Q: Which surface of the target does this nanobody cover?

A: It covers a patch of acylphosphatase from Neoptera where a helix lies beside a strand and the loop that follows it.

Q: Here are the sequences, each numbered sequentially, without an antibody numbering scheme.

Target: MGIPDIRHLISVEFEVFGHVQGCYFTKYTRDLCKKAGITGWVKNSKQGTIVGKMQGPKEEVDKMIDWLSTKGSPGCQIEKCDLRNMGTLNRLDYKTFDIRF

Starting nanobody: DVQLVESGGGLVQPGGSLRLSCAASGRTFGLAQMGWFRQAPGKEREFVVAIGPGGRTLDAVSLEGRFTISRDNAKNTVYLQINSLRPEDTAVYYCASSQSIVTKPELIEPNMDYWGQGTLVTVSS

What are the comparisons based on?

A: All structures and effects on binding come from computed models of the complex, not from measurements. Each variant is made from the best design so far and compared with it.

Q: In the binder's CDR3, Q99 makes a backbone hydrogen bond with target L83, and L107 grazes target E79. What do Q99I and L107P do?

A: Predicted affinity decreases. No reliable pose emerges, so neither substitution can be singled out.

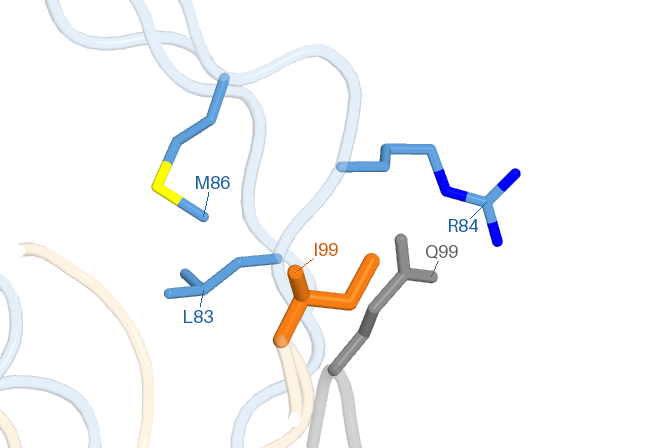
Binder Q99I is shown near target L83, R84 and M86, with the old side chain gray, the new one orange and target residues blue. Throughout, dashed lines are the polar contacts of just the one model drawn; only those that persist from model to model count as bonds in the text.

Q: Binder I101 touches target S69, C81 and L83, V102 rests on target K80, T103 meets target T70, and K104 has no steady partner. What about I101V, V102L, T103S and K104E?

A: The predicted effect is negative, and the binder's placement is uncertain. Reshaping three neighboring contact residues may spoil the fit, though the charge reversal could also matter.

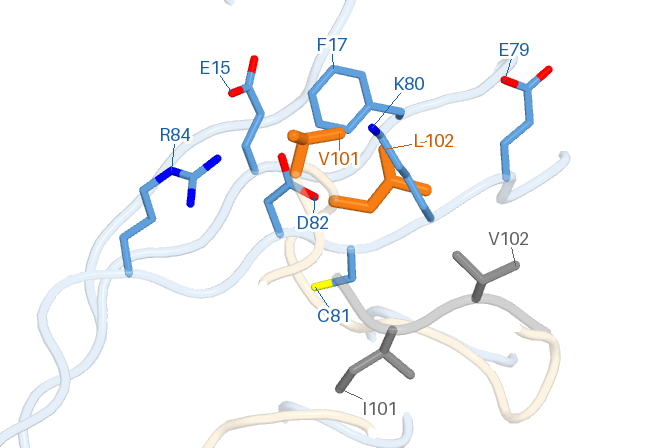
Binder I101V and V102L are laid onto the earlier pose, near target K80, C81 and D82.

Q: And K104S alone, at that position without a partner?

A: The modelled interaction gets weaker, with no dependable pose. The contacts do not explain why.

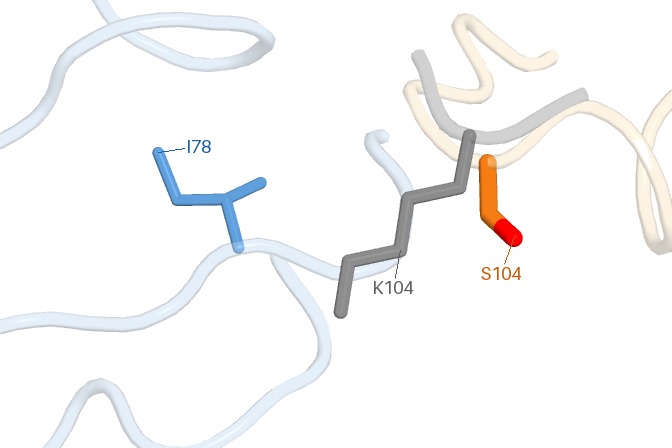
Binder K104S is shown with target I78.

Q: F29 in the binder's CDR1 also lacks a steady contact. What happens with F29L?

A: The modelled interface improves greatly, making this the best design so far. L29 lies against target M86 and G87, and the pose shifts. In CDR2, binder P53 now meets target D62 and I65, and the backbone of binder G54 bonds to target D66. The binder gives up L31's contact with target M86, I101's with target L83, and R56's salt bridge to target D66. The smaller leucine may fit against the target loop where a rigid ring cannot.

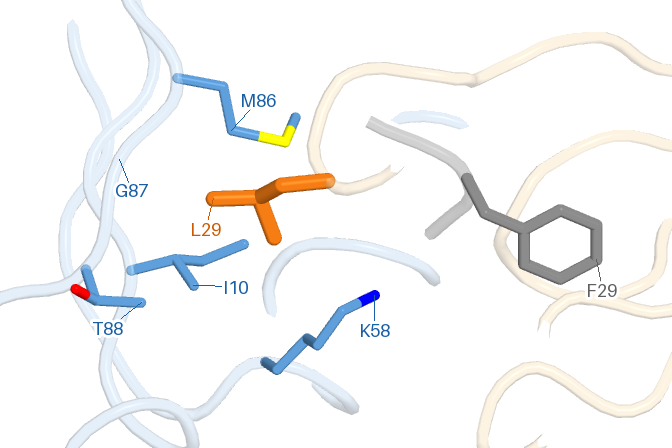
Binder F29L is shown near target M86, G87 and T88, with the old binder laid onto the new pose.

Q: Binder G30 brushes target M86, and V102 still rests on target K80. How do G30Y and V102Q fare?

A: Predicted affinity decreases sharply, and the model cannot place the binder reliably. Tyrosine may crowd CDR1, or polar glutamine may suit the lysine's hydrocarbon stem less well than valine.

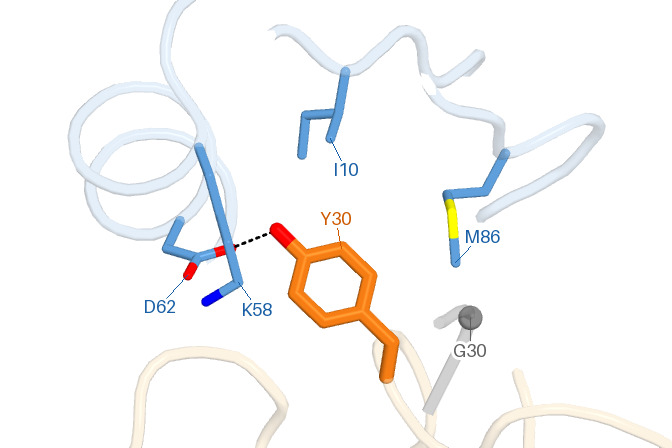
Binder G30Y is shown with target I10, K58, D62 and M86.

Q: What if G30R comes with G55I, at a binder glycine whose backbone bonds to target D66?

A: The predicted effect is strongly negative. R30 finds no steady partner, and I55 only grazes target D66. Binder L29 leaves the target loop and P53 loses target D62, although L31 and I101 regain their earlier contacts. One or both glycines may allow a loop shape that larger residues resist.

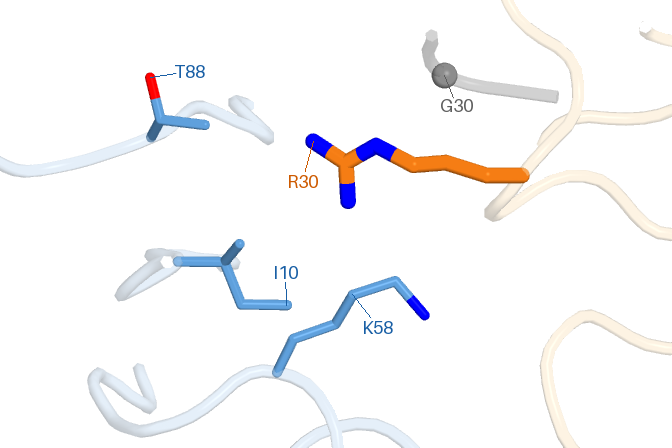
Binder G30R is shown near target I10, K58 and T88, with the old binder laid onto the new pose.

Q: Binder I101 sits against target S69 and pairs its backbone with target C81. What does I101V do alone?

A: Predicted affinity is essentially unchanged, and isoleucine stays. Valine keeps both contacts, suggesting that the extra carbon adds little.

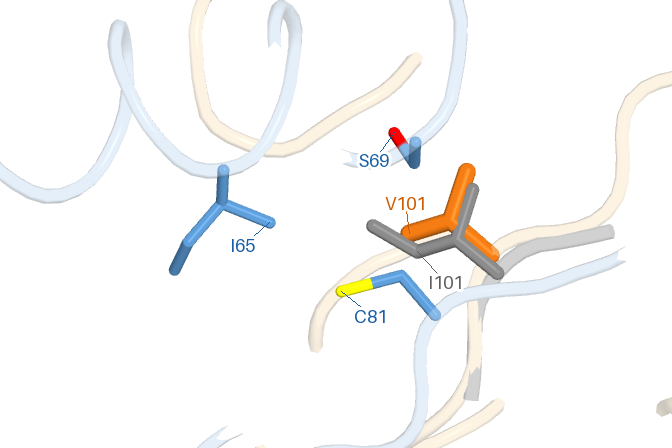
Binder I101V is shown with target I65, S69 and C81.

Q: And T103R, where the binder's threonine touches target T70?

A: The predicted effect is about neutral, so it is not kept. Arginine reaches target S69, T70 and I78 and hydrogen bonds to the T70 backbone. The cost of ordering a long, flexible side chain may offset those gains.

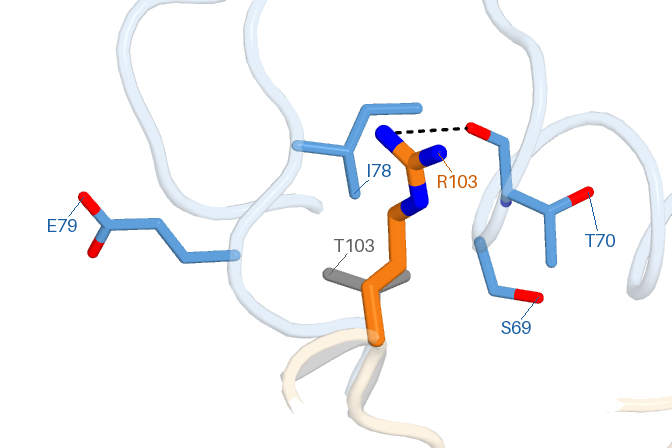
Binder T103R is shown with target S69, T70, I78 and E79.

Q: Binder S100 lies against target K80 and D82, hydrogen bonding to the latter. What follows from S100D?

A: By the model, this variant is far less likely to bind, and it has no settled pose. Aspartate removes a hydroxyl donor and puts a negative charge beside target D82, so repulsion is a plausible cause.

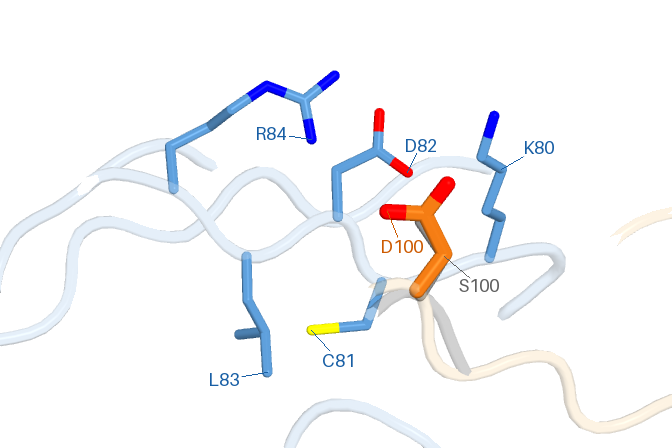
Binder S100D is shown along the target strand from K80 to R84.

Q: Binder L29 touches target M86 and G87, G54 bonds to target D66, R56 bonds to target D66 and T70, and Q99 now only skims target C81 and L83. What about L29Y, G54D, R56M and Q99L?

A: The modelled interface deteriorates badly, leaving no trustworthy pose. A ring back at position 29 and an acid near target D66 are both suspects, but their effects cannot be separated.

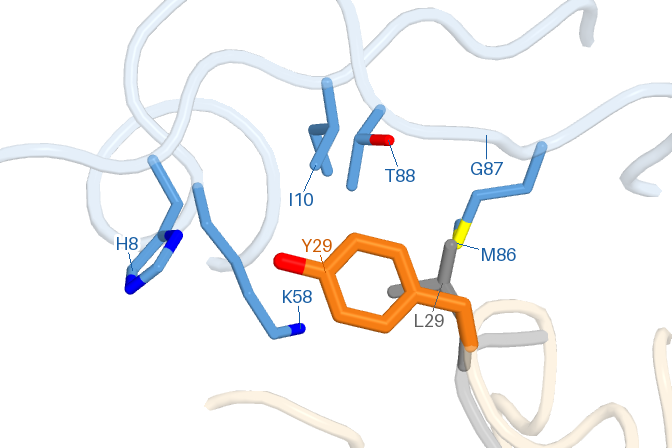
Binder L29Y is shown near target M86, G87 and T88.

Q: Binder L107 has no steady contact at this stage. What does L107R do?

A: Predicted affinity increases, so L107R joins F29L in the best design so far. Arginine has no steady partner either, which leaves the gain unexplained by contacts.

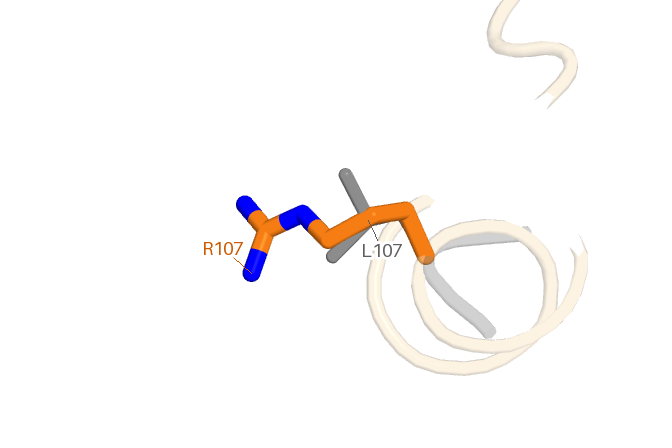
Binder L107R is shown with no target residue close enough to draw.

Q: Binder Q99 pairs its backbone with target L83 in this design, while I101 contacts target S69 and C81. How do Q99Y and I101V fare together?

A: The modelled interaction gets stronger, and both are carried forward. Y99 keeps the backbone bond and adds packing against target L83 and M86, while V101 retains isoleucine's contacts. The pose shifts: binder T28 meets target M86 and L31 meets target I10 and V12, as L29 leaves the target loop and P53 loses target D62. Since I101V alone is neutral in an earlier design, the gain probably comes from tyrosine, whose ring can cover hydrophobic side chains.

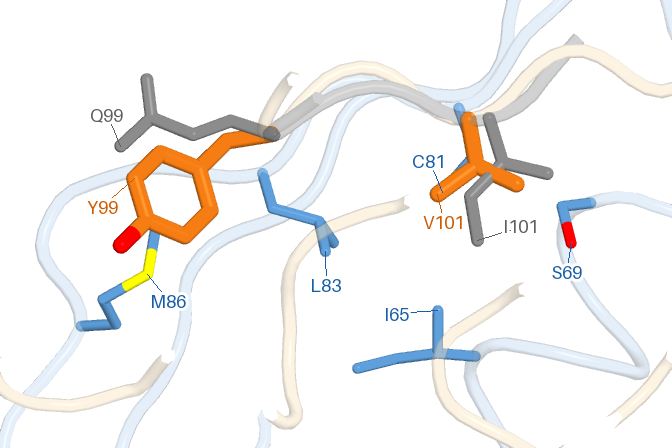
Binder Q99Y and I101V are shown with target I65, S69, C81, L83 and M86.

Q: Binder G52 has no steady partner, and T103 touches target T70. What about G52S with T103P?

A: Predicted affinity decreases steeply. With no reliable pose, the contacts cannot show which substitution is responsible.

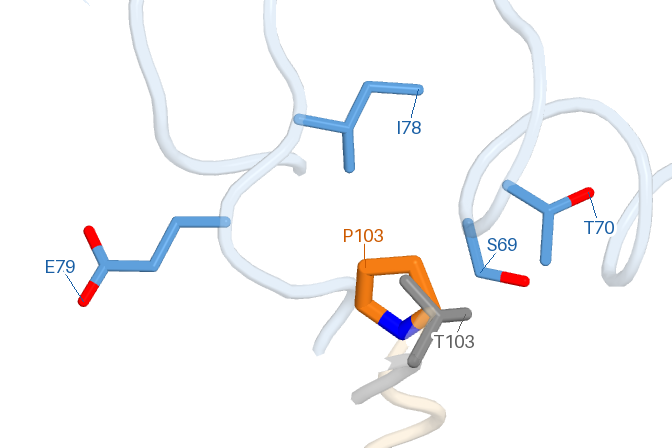
Binder T103P is shown with target S69, T70, I78 and E79.

Q: And T103P alone, replacing that same threonine against target T70?

A: The predicted effect is again strongly negative, with the placement unresolved. Proline is therefore enough to harm this design, perhaps because it restricts the backbone in a way this version of CDR3 cannot accommodate.

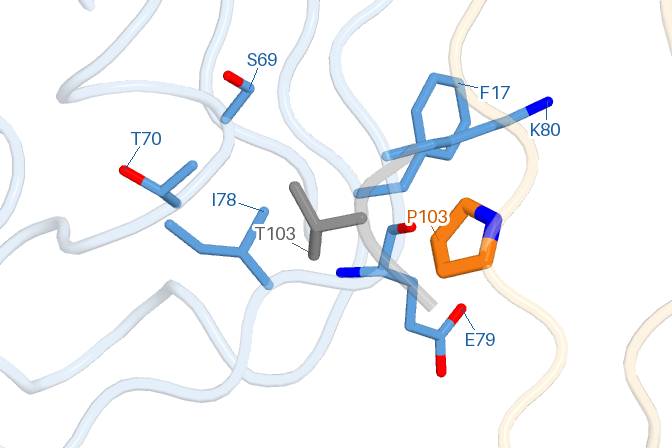
Binder T103P is laid onto the earlier pose, near target S69, T70 and I78.

Q: Binder L31 touches target I10, V12 and M86, P53 meets target I65, S100 bonds to target D82, and T103 rests on target T70. What do L31F, P53S, S100R and T103D do?

A: The modelled interaction gets much weaker, and no convincing pose appears. Losing the serine's hydrogen bond may contribute, but contacts in all three CDRs change at once.

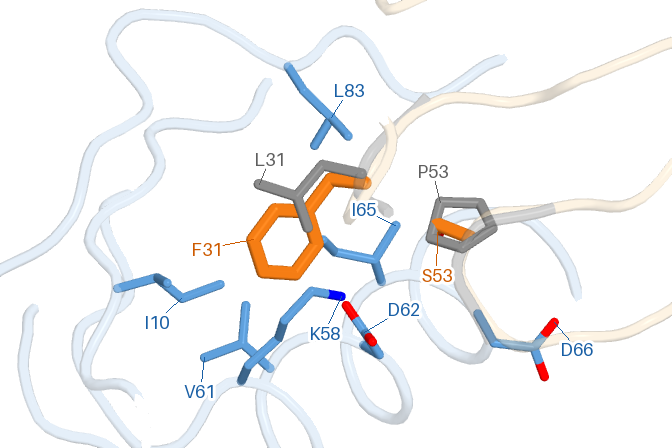
Binder L31F and P53S are laid onto the earlier pose, near target I10, D62 and I65.

Q: Binder R56 forms a salt bridge with target D66 and, like T103, touches target T70. Binder I108 and P110 have no steady contacts. What about R56Y, T103P, I108V and P110R?

A: The modelled interface improves, and all four are kept. Y56 lies against target D66 and T70, with its backbone bonded to D66, and P103 sits on target T70 and I78. Binder L29 returns to target M86 and G87 and P53 to target D62, while T28 loses target M86 and L31 loses target I10 and V12. The accompanying substitutions may let the loops accommodate a proline that is harmful alone, but none can take individual credit.

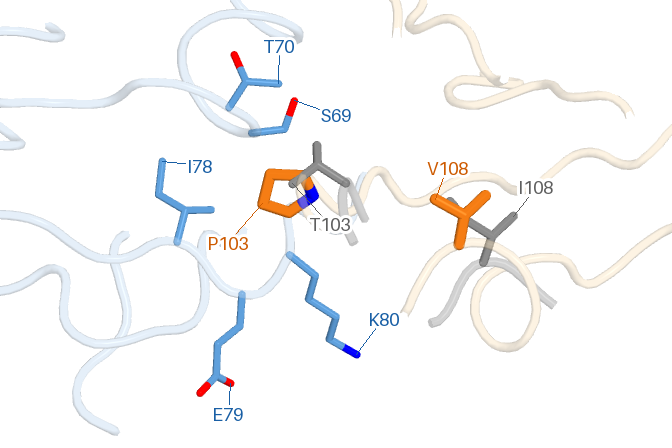
Binder T103P and I108V are shown near target T70, I78 and K80.

Q: Which design is best overall?

A: This one, carrying F29L, R56Y, Q99Y, I101V, T103P, L107R, I108V and P110R. Its interface is confidently predicted, and by the model it is far more likely to bind than the starting nanobody.

Final nanobody: DVQLVESGGGLVQPGGSLRLSCAASGRTLGLAQMGWFRQAPGKEREFVVAIGPGGYTLDAVSLEGRFTISRDNAKNTVYLQINSLRPEDTAVYYCASSYSVVPKPERVERNMDYWGQGTLVTVSS

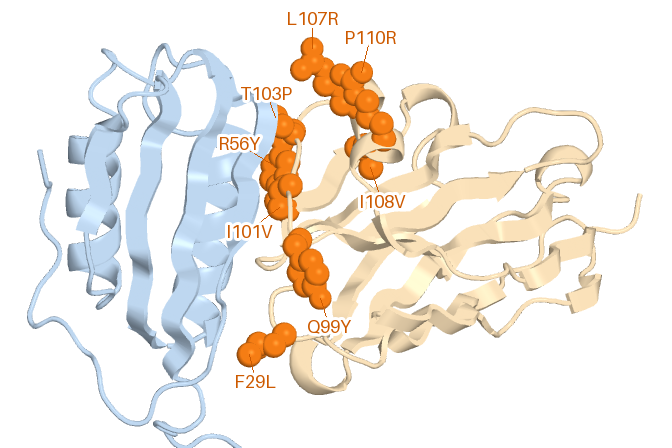
The whole final complex shows the target in pale blue and the binder in pale orange, with side chains that differ from the start as orange spheres.

Q: What does this target want from a binder?

A: The predictions favor a CDR3 running along the target strand, with backbone bonds from binder positions 99 and 101 to target L83 and C81. They favor tyrosine at 99, serine at 100 to bond with target D82, and either valine or isoleucine at 101. Binder V102 covers target K80, though it is never varied alone.

At the target helix, the favored CDR2 sets P53 against target D62 and I65 and offers the backbones of G54, G55 and Y56 to target D66, while framework N73 bonds to target D62. At the target loop, leucine is preferred to phenylalanine at binder position 29. Arginine at binder position 107 helps without a steady contact.

In the binder, the predictions disfavor aspartate at 100, serine at 104, and combinations that replace glycines 30, 54 or 55 with larger residues. Proline at 103 is disfavored alone and appears in a favored design only alongside R56Y, I108V and P110R.